Biochemist: The target is a bacterial YdhG-like domain-containing protein: MTPPPPITDPGVAAVFQAYPEPLRERLLALRTLVYEAAPSPLTESLKWGQPAWRRTDGRGTTVRLDALKGVDGGHALYVHCQTSLVDTFRGLYGDQLRFEGDRAILLSLDQPAPREALAHCIGLALSYRT

The starting binder is an antibody Fv: VH: QVQLVQSGAEVKKPGASVKVSCKASGYTGDFGATHWVRQAPGQGLEWMGRILLEIGYTKYAPRLQDRVTMTRDTSTSTVYMELSSLRSEDTAVYYCARPANIKNYYWGQGTTVTVSS VL: DVVMTQSPLSLPVTLGQPASISCKSSQSLDSKYSFPFFNWFQQRPGQSPRRLIYEISRRDSGVPDRFSGSGSGTDFTLKISRVEAEDVGVYYCMQNRYTPHTFGQGTRLEIK

A model of the two together, with the target as the first chain:
Amino acid sequence: MTPPPPITDPGVAAVFQAYPEPLRERLLALRTLVYEAAPSPLTESLKWGQPAWRRTDGRGTTVRLDALKGVDGGHALYVHCQTSLVDTFRGLYGDQLRFEGDRAILLSLDQPAPREALAHCIGLALSYRT
Amino acid sequence: QVQLVQSGAEVKKPGASVKVSCKASGYTGDFGATHWVRQAPGQGLEWMGRILLEIGYTKYAPRLQDRVTMTRDTSTSTVYMELSSLRSEDTAVYYCARPANIKNYYWGQGTTVTVSS
Amino acid sequence: DVVMTQSPLSLPVTLGQPASISCKSSQSLDSKYSFPFFNWFQQRPGQSPRRLIYEISRRDSGVPDRFSGSGSGTDFTLKISRVEAEDVGVYYCMQNRYTPHTFGQGTRLEIK
């Protein structure tokens, strides 16, 4: 597919710049996956200091990415906690992905995260409440 | 079912290089790592490093970082490990290993590299 | 580097009896999250290693329930409730919280 759009929001750019390598490059690869999974154009911004995406038309819910403090190489993909999304993800991918609470898919640099499962979860979040 | 198939045994002289391949068949994870671990005759396991599959970023054991290079070819699901300036102490079985998902961790069959004059 | 120290290094066991292997790390491996920072591997004679336990206490796919893991911080234990002949081999602990990842020196389990 096409490359993702360049980061134009200065706050988002600064946050990605601050991530240590190789975590920054991994999180940028996950950003590309967010755009690949998107059903429509996305608005990129910060939410709670974290890179975040939501459909520009205002539909769906927000997806966020961030590093996990206190865990070398840890990172997470976040969804809205007041949804049924993570319960749905557990039903679909409970033996492929690791989850925490009602809001997070937990990731690590050396733990595999199947591309199709992640893309599907992202698409479901971006289409939620449509 | 994931299977990791490594290239065949190699006999090398000191000072040469060896390049071992590791091809995944079946399901392949897109975000994760392939690790390389070696085992000298009668010895334990030594982690050599890993390569992150999606972005190609590597981390090597400090003992080996001046001599080891890991690369990947995503189109063929193959990872390579090259060790240069070989010495007799590099004689070992070289394994690739890959967590496939949370509950599955796969190892290749091993590649014997013998370094002798 | 994080040093992983196993004991015993040689473990003769009577068939059907329990076995226990200890592993101590030189640094704490505790984590806020359940990541696979501590693992146990088995290597049967002439075979590649096989993961038995990940995330301290979780069994890998296809691992019999006679294998269990426990521990926290710097102290970890692998237990086999009833040793079977197929359990012969070398057992390694491994930490993957810090790079380089490091293995224990191995515990050779024998039937005797």

How does it sit?

Structural biologist: Every structure and binding effect we discuss is predicted by computation, not measured. With each chain numbered sequentially, heavy-chain Phe31 lies among target Arg26, Ala29, Leu30, Leu33 and Ala113. CDR-H2 covers target Glu21, Pro22 and Glu25, while heavy-chain Ala33 and His35 meet target Asp110. Light-chain Tyr33, Phe35 and Phe37 gather around a hydrophobic patch containing target Leu68 and Val71.

Biochemist: What comes of the first round, heavy-chain p.Phe31Asp with p.Leu52Trp?

Structural biologist: Predicted affinity is higher, and this design becomes the incumbent. In CDR-H1, Asp31 trades the ring's broad packing for a salt bridge to target Arg26 and contact with Pro112, still hydrogen bonding to the Ala113 backbone. In CDR-H2, Trp52 covers target Pro22 and Leu109, as leucine does. Heavy-chain Ala33 and His35 gain hydrogen bonds to target Asp110, and heavy-chain Arg50 pairs with target Asp72. Neither replacement can be credited alone.

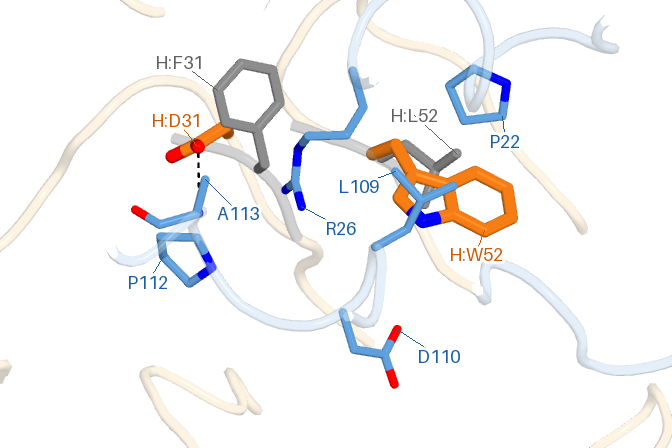
Heavy-chain p.Phe31Asp and p.Leu52Trp near target Pro22, Arg26, Leu109 and Ala113, with old side chains gray, new ones orange and target residues blue. Each close-up shows one of several predicted models, with close polar atoms joined by dashes; some don't hold up in repeat predictions, and the text doesn't count them.

Biochemist: With both carried forward, what does heavy-chain p.Tyr27Trp do?

Structural biologist: Computed binding goes down. Tyr27, in CDR-H1, rests against target Pro112, whereas tryptophan finds no lasting contact. The hydrogen bond from heavy-chain His35 to target Asp110 also disappears. The larger ring may not fit here, and tyrosine stays.

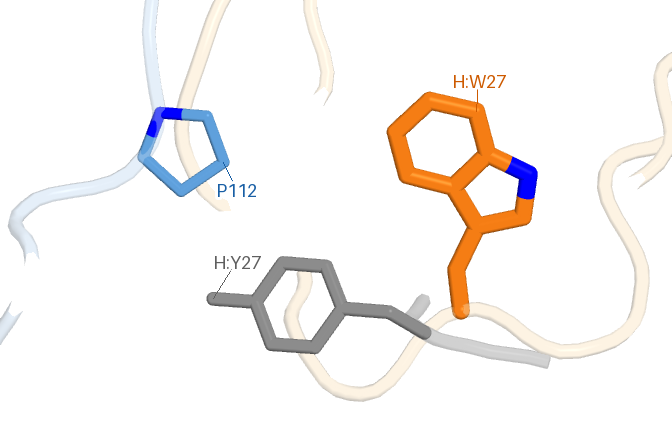
Heavy-chain p.Tyr27Trp beside target Pro112.

Biochemist: And heavy-chain p.Ile102Tyr, in CDR-H3?

Structural biologist: Predicted affinity is much lower than the incumbent's. Isoleucine lies against target Gln96 and Leu97; tyrosine keeps Gln96 but exchanges Leu97 for Gln111. That modest change does not explain so large a drop.

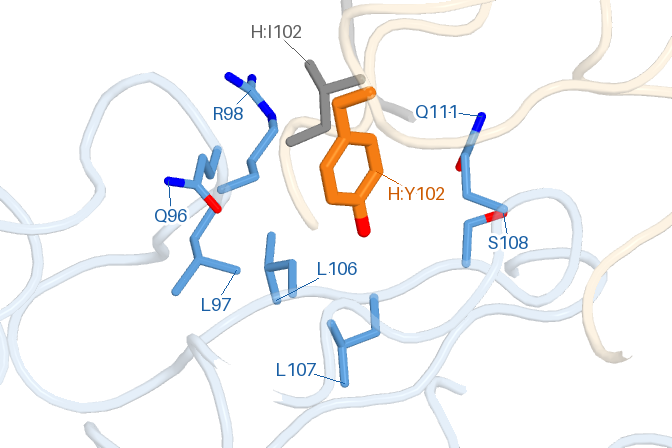
Heavy-chain p.Ile102Tyr with target Gln96, Leu97, Arg98 and Gln111.

Biochemist: How about heavy-chain p.Asp31Tyr together with p.Tyr57His?

Structural biologist: Computed binding goes down sharply. Tyr31 still touches target Pro112 but has neither the Arg26 salt bridge nor the Ala113 hydrogen bond. In CDR-H2, the smaller His57 retains target Pro22 and loses Glu21. The missing polar bonds are a plausible cause, though this round cannot separate the replacements.

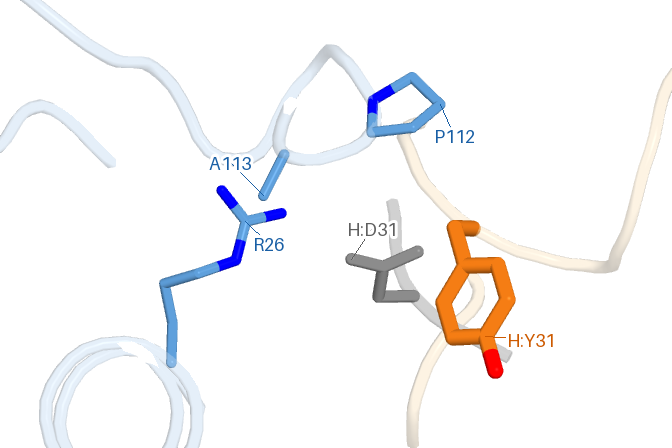
Heavy-chain p.Asp31Tyr near target Arg26, Pro112 and Ala113.

Biochemist: What happens when heavy-chain p.Ile102Tyr comes with light-chain p.Arg58Gly?

Structural biologist: The pair has lower predicted affinity than the incumbent. Here Tyr102 contacts target Gln96, Leu97 and Arg98 and hydrogen bonds to the Gly94 backbone. Glycine in CDR-L2 removes a positive charge near target Arg98 and makes no stable contact itself. The loss is smaller than with tyrosine alone, perhaps because glycine lets that ring settle differently.

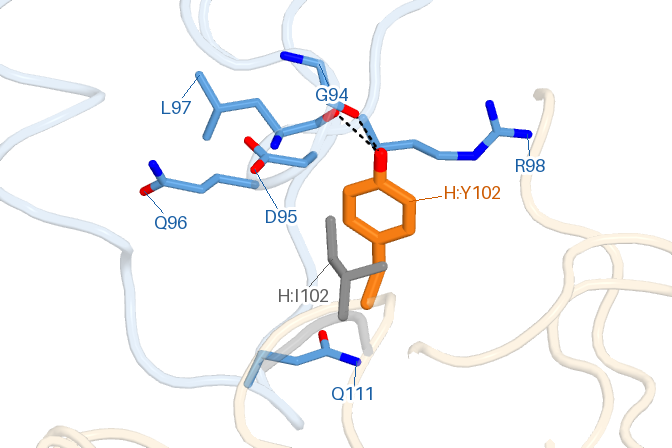
Heavy-chain p.Ile102Tyr alongside target Gly94, Gln96, Leu97 and Arg98.

Biochemist: And light-chain p.Arg58Asp by itself?

Structural biologist: Computed binding goes down. A salt bridge to target Arg98 replaces the meeting of like charges, which would ordinarily look favorable. However, heavy-chain Ile55 loses target Glu21, and light-chain Phe35 loses target Ser108. Those losses, or the cost of stripping water from the charges, might outweigh the bridge; the contacts do not settle it.

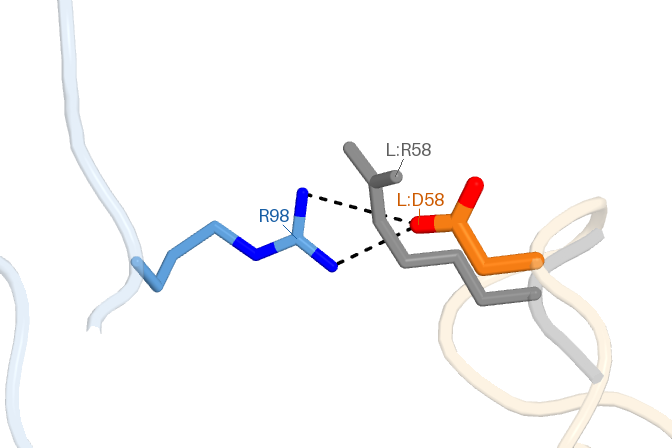
Light-chain p.Arg58Asp beside target Arg98.

Biochemist: In CDR-L1, what follows from light-chain p.Lys32His and p.Phe35Tyr?

Structural biologist: Predicted affinity is essentially unchanged, so neither is kept. Lysine and histidine both only graze target Glu100. Tyr35 preserves the ring's packing on target Leu68, Val71 and Leu106, but swaps packing on Leu107 and Ser108 for a hydrogen bond to the Leu107 backbone, possibly an even trade.

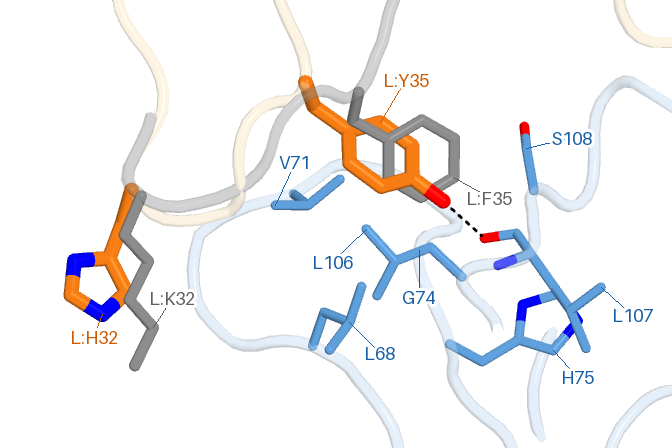
Light-chain p.Lys32His and p.Phe35Tyr with target Leu68, Val71, Leu106 and Leu107.

Biochemist: What about heavy-chain p.Gly32Trp with p.Ile55Asp?

Structural biologist: Predicted affinity is far lower. In the incumbent, Gly32 of CDR-H1 just brushes target Arg26 and the Leu109 to Pro112 loop, while Ile55 of CDR-H2 lies against target Glu21, Pro22 and Glu25. The variant cannot be placed reliably, so its contacts are unknown. Tryptophan may crowd the loop, and aspartate may repel the glutamates.

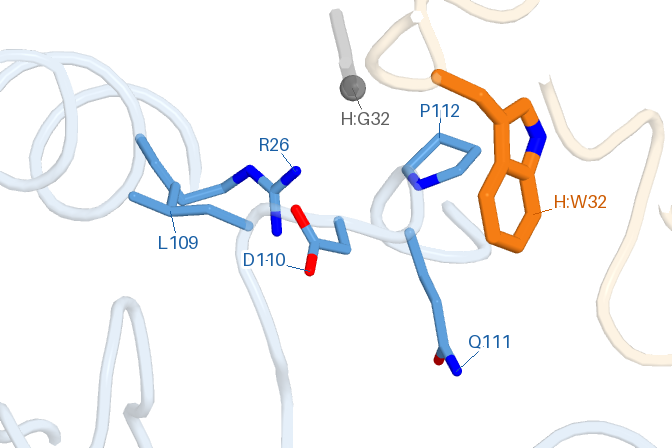
Heavy-chain p.Gly32Trp with target Arg26 and Leu109 through Pro112.

Biochemist: And heavy-chain p.Gly32Phe alone?

Structural biologist: Computed binding again goes down steeply, with no trustworthy model of the complex. A ring at this position is therefore enough to disrupt the prediction. Glycine's faint contacts probably reflect a tight space, or a backbone shape that bulky residues cannot adopt.

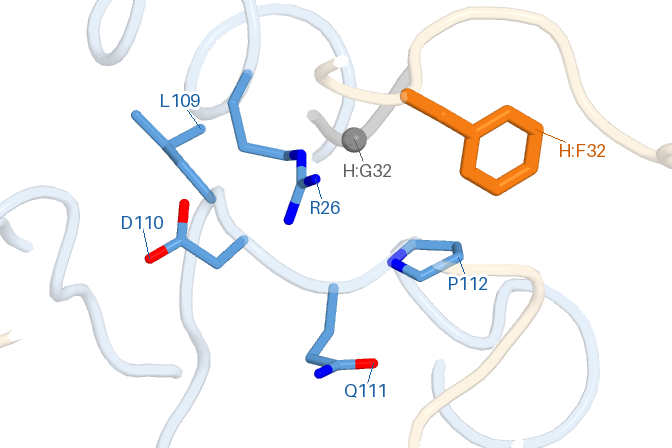
Heavy-chain p.Gly32Phe with target Arg26 and Leu109 through Pro112.

Biochemist: How does the round with heavy-chain p.Glu54Thr and p.Ile102Asp turn out?

Structural biologist: Predicted affinity is lower. In CDR-H2, Glu54's salt bridge to target Arg26 gives way to a threonine hydrogen bond with target Glu25. Asp102 loses isoleucine's packing on target Gln96 and Leu97 and finds no steady partner. The binder shifts, gaining some contacts but losing hydrogen bonds to the backbones of target Asp110 and Ala113. Either replacement could be responsible.

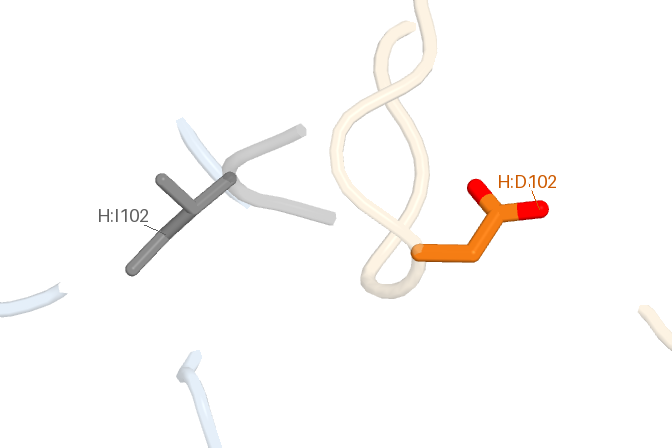
Heavy-chain p.Ile102Asp, with the old binder laid onto the new pose and no target residue near enough to draw.

Biochemist: What does heavy-chain p.Ile55Tyr do?

Structural biologist: Computed binding goes up, giving a new incumbent. Tyrosine keeps isoleucine's contacts with target Pro22 and Glu25, lets go of Glu21, and both packs against and hydrogen bonds to Arg26. Heavy-chain Asp31 adds a backbone hydrogen bond to that same arginine. A ring with a polar tip seems well suited to this charged stretch of helix.

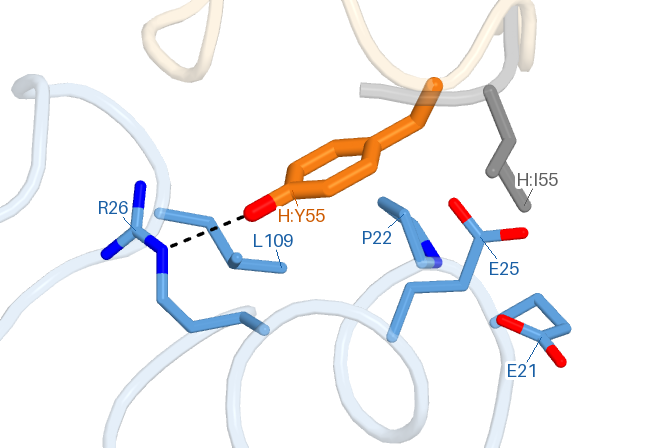
Heavy-chain p.Ile55Tyr near target Glu21, Pro22, Glu25 and Arg26.

Biochemist: On that background, what about light-chain p.Glu55His?

Structural biologist: Computed binding holds about level, and glutamate stays. Histidine at this CDR-L2 position still lies against target Arg98 but lacks the salt bridge, suggesting that the charge pair contributes little overall.

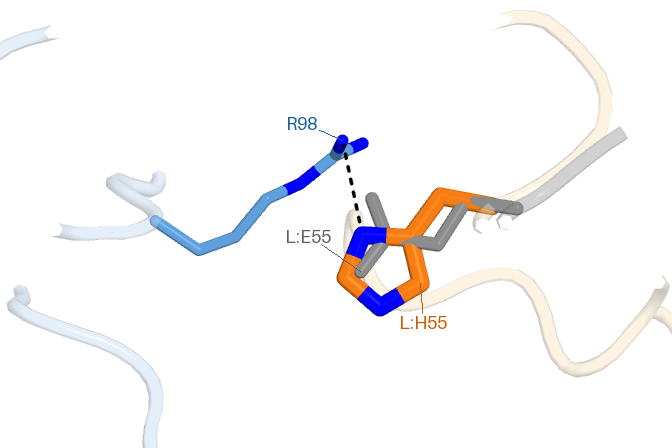
Light-chain p.Glu55His beside target Arg98.

Biochemist: And heavy-chain p.Asp31Trp?

Structural biologist: That gives much lower predicted affinity. Tryptophan packs against target Arg26, Ala29 and Ala113 and keeps the backbone hydrogen bond to Arg26, but forfeits the salt bridge and the Ala113 hydrogen bond. Heavy-chain Ala33 and His35 also lose their bonds to target Asp110. Extra surface apparently cannot replace this polar network.

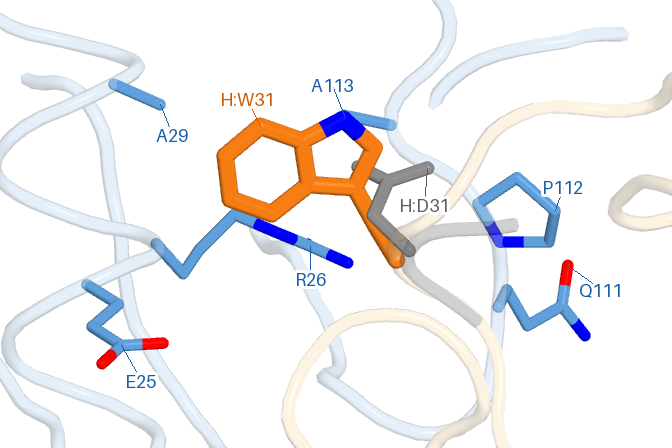
Heavy-chain p.Asp31Trp among target Arg26, Ala29, Pro112 and Ala113.

Biochemist: What about heavy-chain p.Asp31Tyr, this time alone?

Structural biologist: Computed binding goes down a long way. Of aspartate's contacts, only packing on target Pro112 survives. Hydrogen bonds from heavy-chain Trp52 to target Leu109 and from heavy-chain Tyr55 to target Arg26 vanish too, so Asp31 may help position its neighbors.

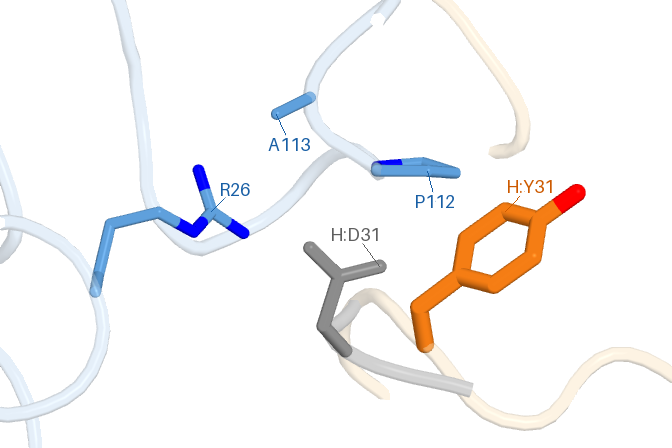
Heavy-chain p.Asp31Tyr with target Arg26, Pro112 and Ala113.

Biochemist: What comes of heavy-chain p.Pro99His with light-chain p.Pro36Thr?

Structural biologist: Predicted affinity is higher, and both join the incumbent. In CDR-H3, proline simply rests on target Asp110; histidine, which can donate a hydrogen bond, forms one with Asp110 and also reaches Gln111. Light-chain position 36 has no persistent target contact before or after, although nearby light-chain Ser34 gains packing on target Glu100. Histidine offers the more direct explanation, but threonine could act through the shape of CDR-L1.

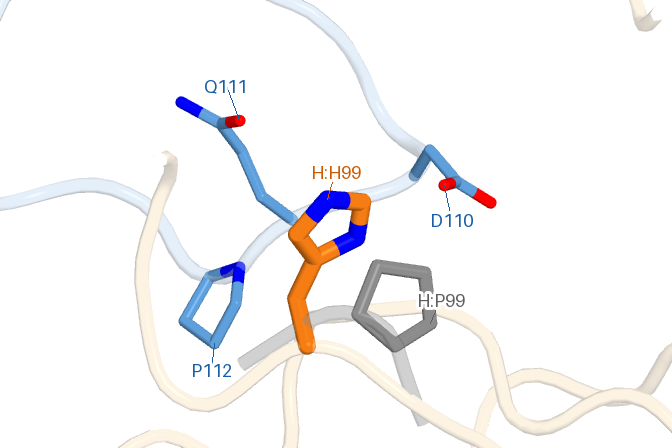
Heavy-chain p.Pro99His near target Asp110, Gln111 and Pro112.

Biochemist: Which design is best overall?

Structural biologist: The one carrying heavy-chain p.Phe31Asp, p.Leu52Trp, p.Ile55Tyr and p.Pro99His with light-chain p.Pro36Thr. Its predicted affinity is far higher than the starting design's, and its interface is modelled with confidence.

Its sequence is: VH: QVQLVQSGAEVKKPGASVKVSCKASGYTGDDGATHWVRQAPGQGLEWMGRIWLEYGYTKYAPRLQDRVTMTRDTSTSTVYMELSSLRSEDTAVYYCARHANIKNYYWGQGTTVTVSS VL: DVVMTQSPLSLPVTLGQPASISCKSSQSLDSKYSFTFFNWFQQRPGQSPRRLIYEISRRDSGVPDRFSGSGSGTDFTLKISRVEAEDVGVYYCMQNRYTPHTFGQGTRLEIK

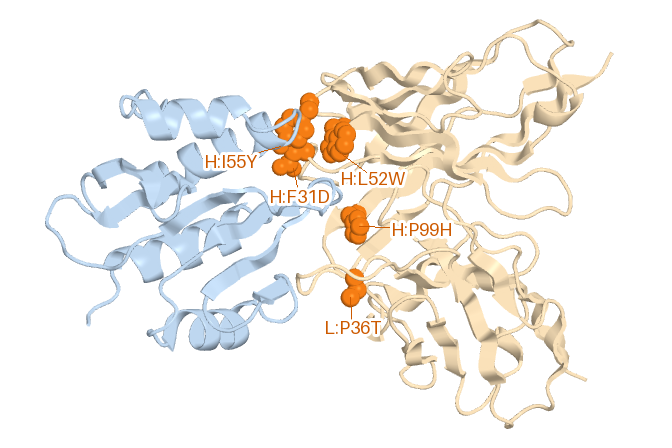
The whole final complex, with the target pale blue, the binder pale orange and side chains that differ from the start as orange spheres.

Biochemist: So what does this target want from a binder?

Structural biologist: The predictions favor a polar network around target Arg26 and the Leu109 to Ala113 loop. On the heavy chain, that means a small acidic residue at 31, glycine at 32, and tyrosine at 55 to pack and hydrogen bond. The favored design also offers heavy-chain histidines at 35 and 99 to target Asp110 and tryptophan at 52 to target Pro22 and Leu109, though none is tested alone. Heavy-chain Tyr27 and Ile102 fare better than the alternatives tried. The patch at target Leu68 and Val71 takes light-chain aromatics, with phenylalanine or tyrosine apparently serving at light-chain 35.

The predictions disfavor rings at heavy-chain 31, 32 and 102, and tryptophan at heavy-chain 27. Aspartate at heavy-chain 55 or 102 is suspect, though seen only in paired replacements. They also give little reason to pursue salt bridges with target Arg98: the replacement that adds one lowers computed binding, and the one that removes one leaves it about the same.